Q: What is the target, and where does the binder sit?

A: It is an AsnC family transcriptional regulator from Thermoprotei, possibly a single domain. The binder, an antibody Fv, covers a patch of helix, strand and loop. All structures here are computer models, and every binding effect is predicted from them rather than measured.

Q: Here is the target: MAAQETVVAYVILVVSVGQEYRILEEIKKLKEVKDAHIVYGEYDIIAQVEVDSIKKLENVIRSIRNIKGVLRSITLICSG

And the starting binder: VH: QITLKESGPTLVKPTQTLTLTCTFSGFSLATDPEILSWIRQPPGKALEWLASIYLEDIKVYNPSLKSRLTVTKDTSKNQVVLTMTNMDPVDTATYYCARLDEVGFAYWGQGTLVTVSS VL: DIQMTQSPSSLSTSVGDRVTITCRASQDIIYVLAWYQQKPGKAPKLLIYDADKLLSGVASRFSGSGSGTDFTFTISSLQPEDVATYFCQQLLKRPLTFGQGTKLEIK

This is the structural model for those sequences.
């Protein structure tokens, strides 16, 4: 019996100044996003993503990058 | 009908503290994630962003002026207040409050000229 | 900090002419650039956002282009009411910074 695989990743975003709240709310609507926060510093938003495959992770990242005002994304996949 | 209006003194002596008030209508800082900014323009020169307030009392300042600036809000009066300490003649400028949204600064007050002279 | 440099600093030309103003960012700002018009004694008016998007209600003779560090603002056929100073502004990083402006005159 194989255990169900869960992929946990953190997606770090740079967004247009002034659009952080709108983008946060749009990201929170994605079912795969388990948590998200506005952060301060070099980056603007961090989101925790949980999916059951790397292919699904790629699709979620693409959806996030397609939100207007998302300028850069960095994905950190958790090792375990 | 978003409106913004700056008020405060038009003449300040060097070393004094400037206090400006932006009174706004058509949105609420109590219930909406609003970004209000202070921007100044010395006569004949570029606009300079000073500070913004957004996200439940989160405040961001231009690093070059941070030690001299304070922004506060009074949501019951629909006001944002800028305080700038140790004024100098080089701080003579028109001071604007403006609202940042998804496209940029689409809403501005009329501006108020503040002259700093002895 | 991201410095915005405009060229030219002033421009005098005739009604009906094509006007081109450039803005250069000291760092890659992707496309997060706005253009404003400011008439004497008035607050700036937003014309263009995200480099090439015209704000609703702004005349179609105004346009913008560019990405990265080099941006262009164009008036396709100058009208008398277009006499103003024009500024670019980046919205990628704080501090938010503006170009020094281009003063546009007729004749």

Numbering runs sequentially along each chain, and binder residues are marked heavy or light. What is the predicted impact of heavy E102P on binding strength?

A: It is essentially unaffected, so the parent sequence stays. Proline gives up glutamate's backbone hydrogen bond to target Q19, but still rests against that residue and also reaches target K68.

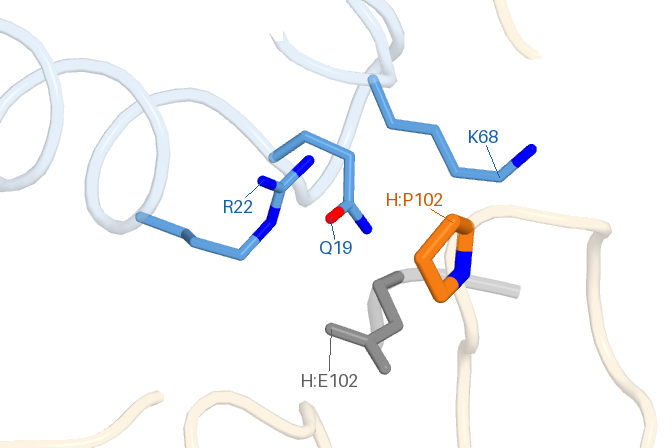
Heavy E102P near target Q19, R22 and K68, with the old side chain gray, the new one orange and target residues blue. The close-ups each come from a single predicted structure, whose polar contacts are dashed; only those that persist from model to model count as bonds in the text.

Q: Is predicted binding worse or better with heavy L55W?

A: Neither, and the replacement is dropped. Leucine and tryptophan both lean on target Y21 from CDR-H2. Neighboring heavy Y54 gains contacts with target E20 and Y21, without evident benefit.

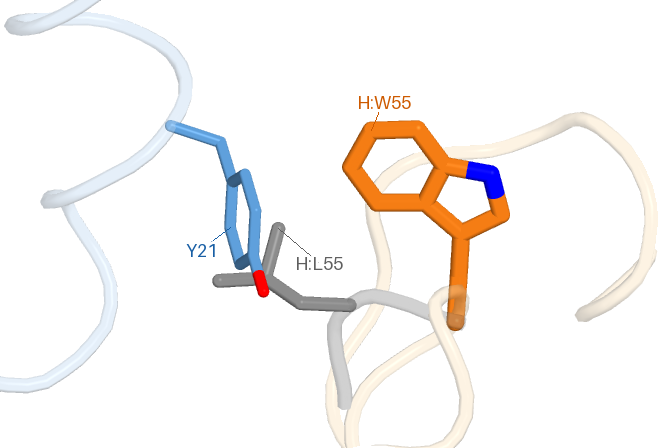
Heavy L55W beside target Y21, with the old binder laid onto the new pose.

Q: What's the computed verdict on heavy I35L?

A: Indifferent, so isoleucine stays. Both side chains sit against target G18 from CDR-H1, and their matching size and hydrophobicity probably make them interchangeable here.

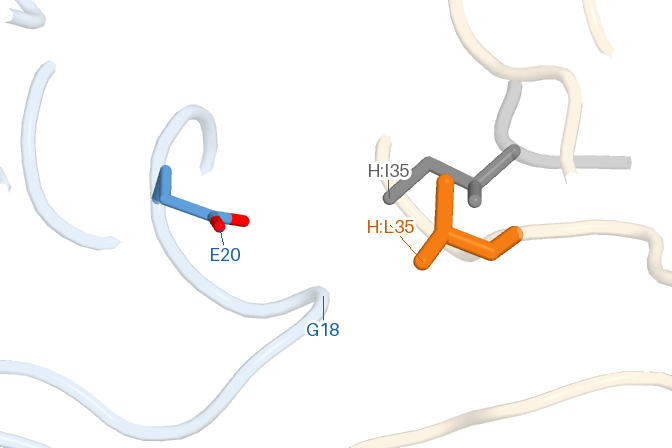
Heavy I35L near target G18 and E20.

Q: In the model, does heavy Y54K tighten or loosen the complex?

A: It loosens it, and tyrosine stays. The tyrosine only grazes target E20, and the lysine design cannot be placed reliably, so contacts don't explain the loss.

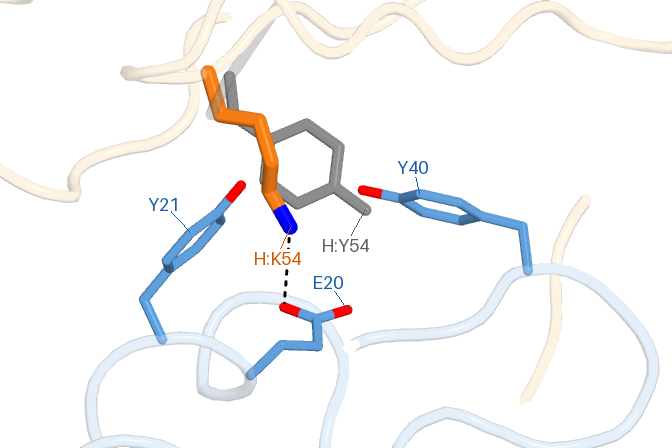
Heavy Y54K with target E20, Y21 and Y40.

Q: Does light R94E push the expected affinity up or down?

A: Down, so it is discarded. This CDR-L3 arginine lies against target V17 and forms a salt bridge with target E20. The glutamate design's pose is uncertain, but repulsion between the acids is a plausible cause.

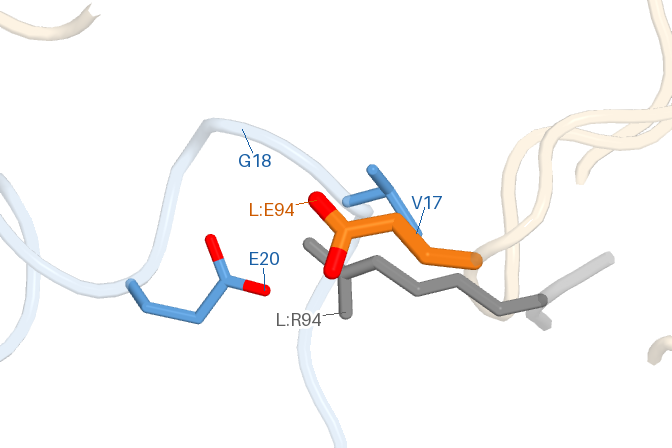
Light R94E with target V17, G18 and E20.

Q: Does heavy V60Y weaken the modelled interaction?

A: No, it tightens, and this design becomes the parent sequence. Valine makes no lasting contact from this CDR-H2 position, whereas the longer tyrosine brushes target I38 and Y40. Hydrogen bonds also appear from heavy Y54 to target E20 and from the heavy D101 backbone to target Q19, so the benefit may be partly indirect.

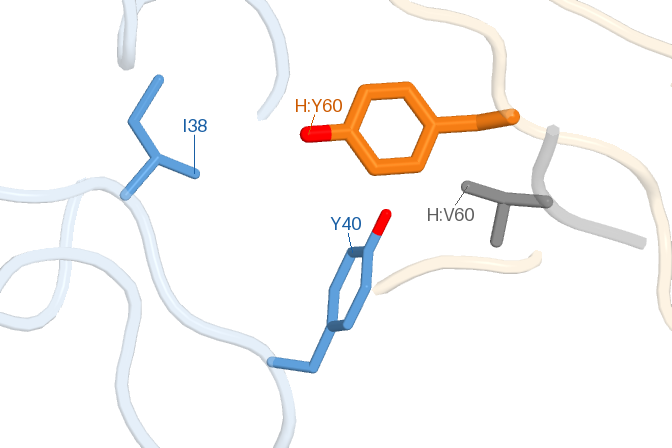
Heavy V60Y near target I38 and Y40.

Q: How does heavy E102D affect predicted binding strength?

A: Hardly at all, and it isn't kept. In this parent sequence, the CDR-H3 glutamate only skims target Q19. Aspartate forms a salt bridge with target K68, which brings no clear advantage.

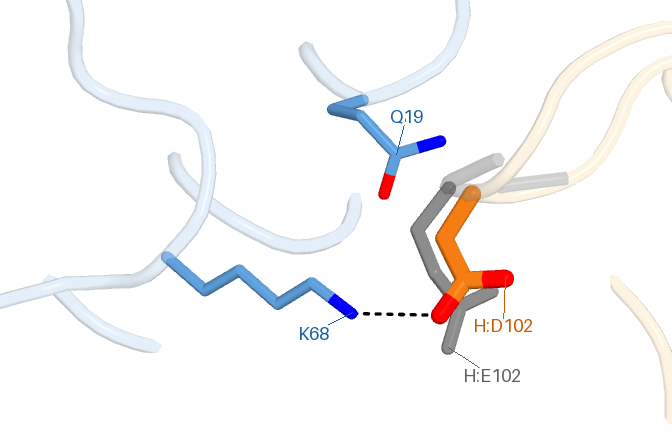
Heavy E102D near target Q19 and K68.

Q: Is computed binding worse or better with heavy E34V?

A: Better, making heavy E34V/V60Y the parent sequence. The CDR-H1 glutamate has no consistent partner, and valine touches target Y21 only lightly, but the pose shifts. Heavy I35 moves from target G18 to Y21, the heavy L55 backbone hydrogen-bonds to that tyrosine, and heavy Y54 settles against target E20. These gains seem to outweigh the contacts lost between heavy L100 and target V17, and heavy D101 and target Q19.

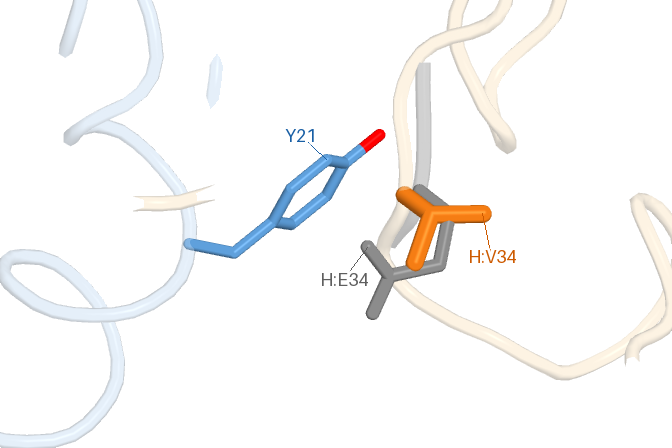
Heavy E34V beside target Y21, with the old binder laid onto the new pose.

Q: Does heavy Y54V tighten or loosen the modelled complex?

A: It loosens it greatly and is rejected. Tyrosine now hydrogen-bonds to target E20 and presses against both it and target Y21. Valine, short and lacking a hydroxyl, holds neither. The binder shifts, and heavy P33, I35 and L55 lose their contacts with target Y21.

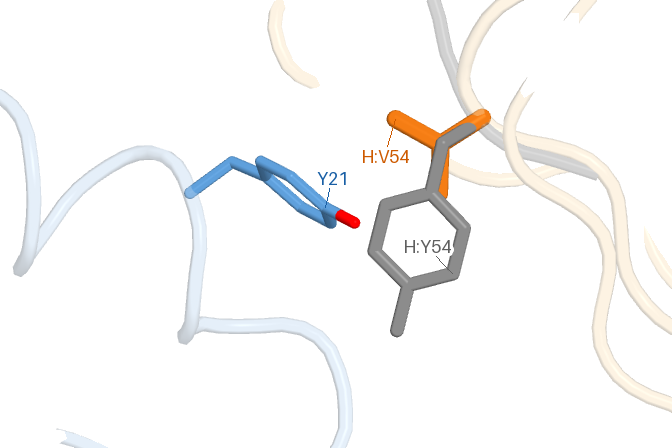
Heavy Y54V beside target Y21, with the old binder laid onto the new pose.

Q: In your opinion, does heavy L55G move predicted affinity up or down?

A: Down, so leucine stays. Its backbone hydrogen bond to target Y21 disappears, the pose changes, and heavy Y54 loses its hydrogen bond to target E20. Glycine's flexibility may unsettle the loop.

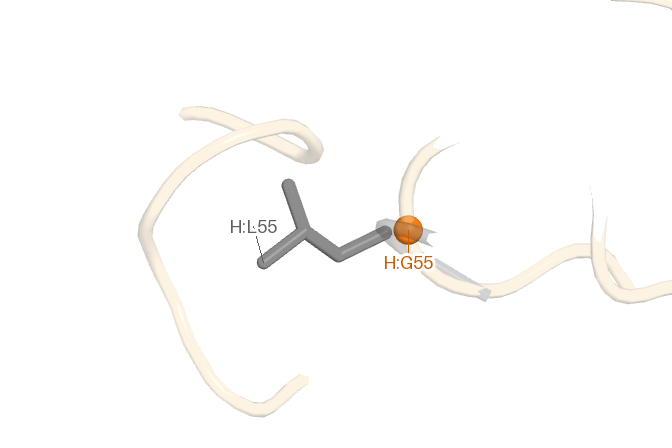
Heavy L55G, with the old binder laid onto the new pose and no target residue close enough to draw.

Q: Is heavy L55P expected to weaken the interaction?

A: Yes, and the parent sequence stands. Proline touches target Y21 but loses the backbone hydrogen bond, while light V32 parts from target S16. Since tryptophan is tolerated in the starting binder, backbone geometry may matter more here than side-chain size.

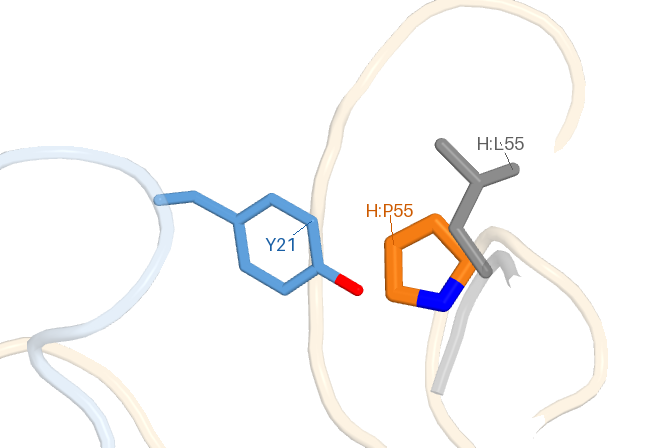
Heavy L55P beside target Y21.

Q: What does heavy Y54N do to computed binding strength?

A: It falls sharply, so tyrosine again stays. Asparagine loses target E20 and scarcely reaches target Y21, and the binder shifts. With lysine and valine also faring worse, this position appears to need tyrosine's ring and reach, beyond mere polarity.

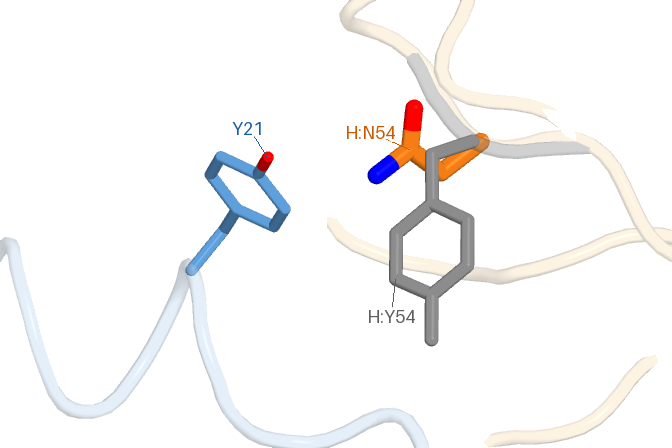
Heavy Y54N beside target Y21, with the old binder laid onto the new pose.

Q: Is predicted binding worse or better with heavy L100F?

A: Far worse, and it is dropped. The CDR-H3 leucine fits against target G18, whereas phenylalanine makes only glancing contact with target V17, G18 and Q19. The pose moves, separating heavy I35 and L55 from target Y21, and heavy I58 from target Y40. The ring is probably too bulky.

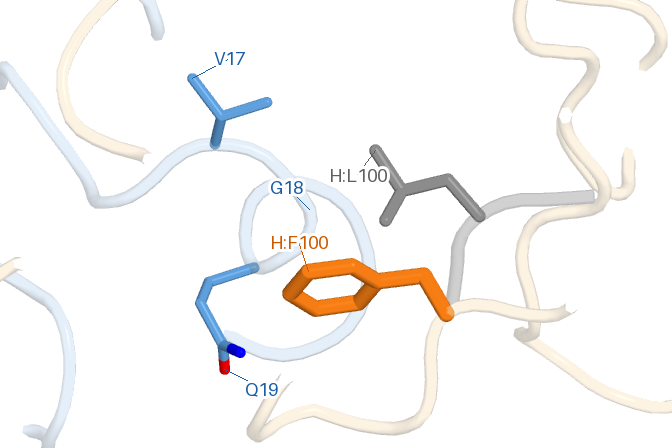
Heavy L100F with target V17, G18 and Q19.

Q: What's the model's verdict on heavy E102D in the current parent sequence?

A: Unfavorable, with weaker predicted binding, so glutamate remains. Aspartate contacts target R22 and forms a salt bridge there, but forfeits a backbone hydrogen bond to target Q19. The heavy V60Y parent sequence has no such bond to lose, which may explain why the same replacement is neutral there.

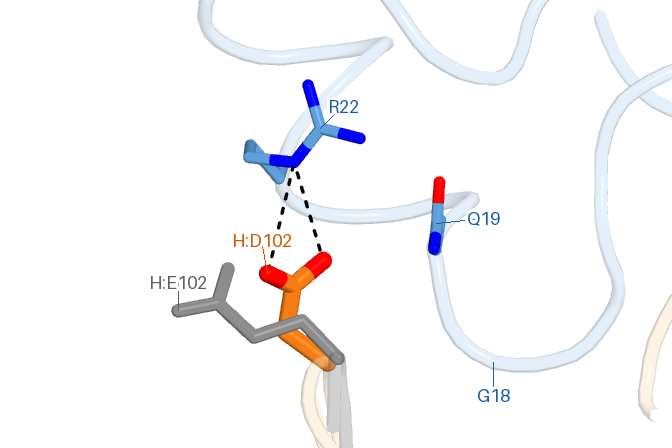
Heavy E102D near target G18, Q19 and R22.

Q: Does light R94N tighten or loosen the computed complex?

A: It loosens it substantially, and arginine is retained. Arginine now forms salt bridges with target E20 and D44 and lies along target V17. Short, neutral asparagine loses the bridges and hardly meets that valine. Together with the glutamate result, this suggests a need for a long, positive side chain.

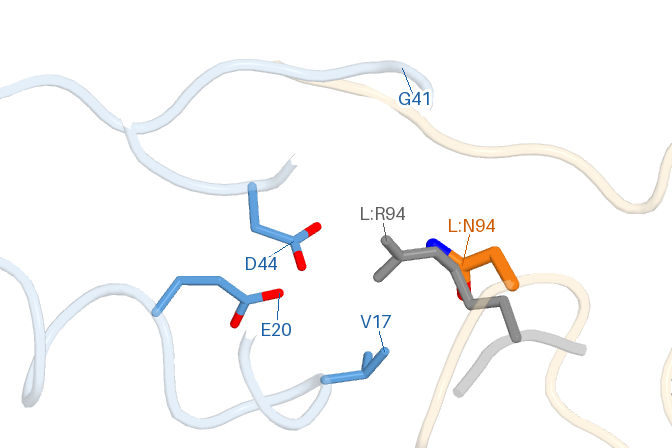
Light R94N with target V17, E20, G41 and D44.

Q: Would you say light V32L sends predicted affinity up or down?

A: Up, and it joins the parent sequence. Valine and leucine both rest on target S16 from CDR-L1. Elsewhere, heavy E56 meets target I38, while light R94 leaves target V17. These changes don't clearly explain the gain.

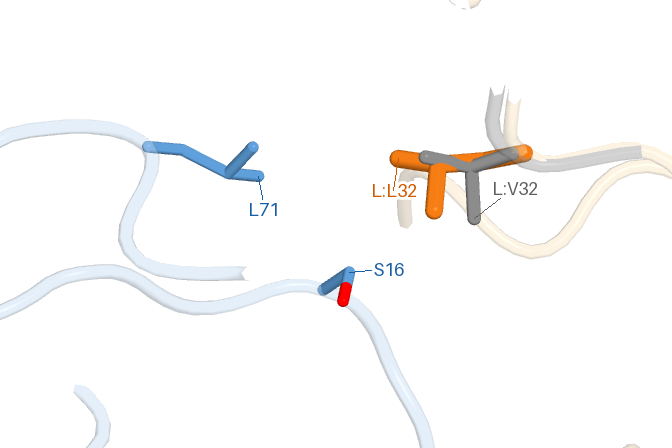
Light V32L near target S16 and L71.

Q: Which design is best overall?

A: The one carrying heavy E34V/V60Y and light V32L, which has a confidently modelled interface and is predicted to bind far better than the start. Its sequence is: VH: QITLKESGPTLVKPTQTLTLTCTFSGFSLATDPVILSWIRQPPGKALEWLASIYLEDIKYYNPSLKSRLTVTKDTSKNQVVLTMTNMDPVDTATYYCARLDEVGFAYWGQGTLVTVSS VL: DIQMTQSPSSLSTSVGDRVTITCRASQDIIYLLAWYQQKPGKAPKLLIYDADKLLSGVASRFSGSGSGTDFTFTISSLQPEDVATYFCQQLLKRPLTFGQGTKLEIK

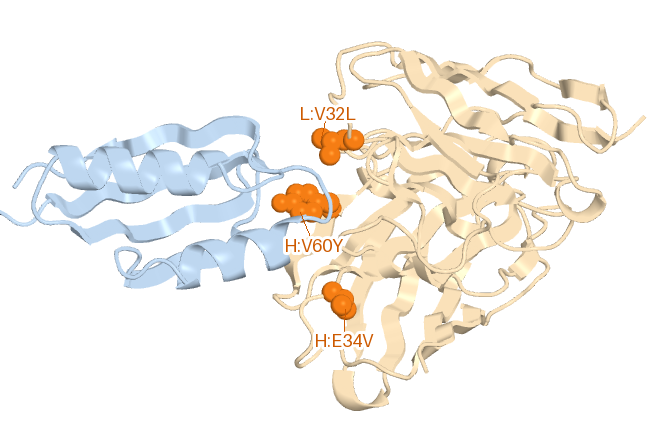
The whole final complex, with the target pale blue, the binder pale orange and side chains that differ from the start as orange spheres.

Q: What does this target want from a binder?

A: The predictions favor surrounding target Y21 with heavy P33, I35, Y54 and E56, plus a backbone hydrogen bond from heavy L55. They favor tyrosine at heavy 54 to hydrogen-bond with target E20, arginine at light 94 to pair with target E20 and D44, and leucine at heavy 100 against target G18.

They also prefer valine to glutamate at heavy 34, leucine to valine at light 32, and tyrosine at heavy 60, which in the final model lies on target Y40 and hydrogen-bonds to the target G41 backbone. They disfavor removing the ring at heavy 54, neutralizing or reversing the charge at light 94, phenylalanine at heavy 100, glycine or proline at heavy 55 and, once heavy E34V is present, aspartate at heavy 102.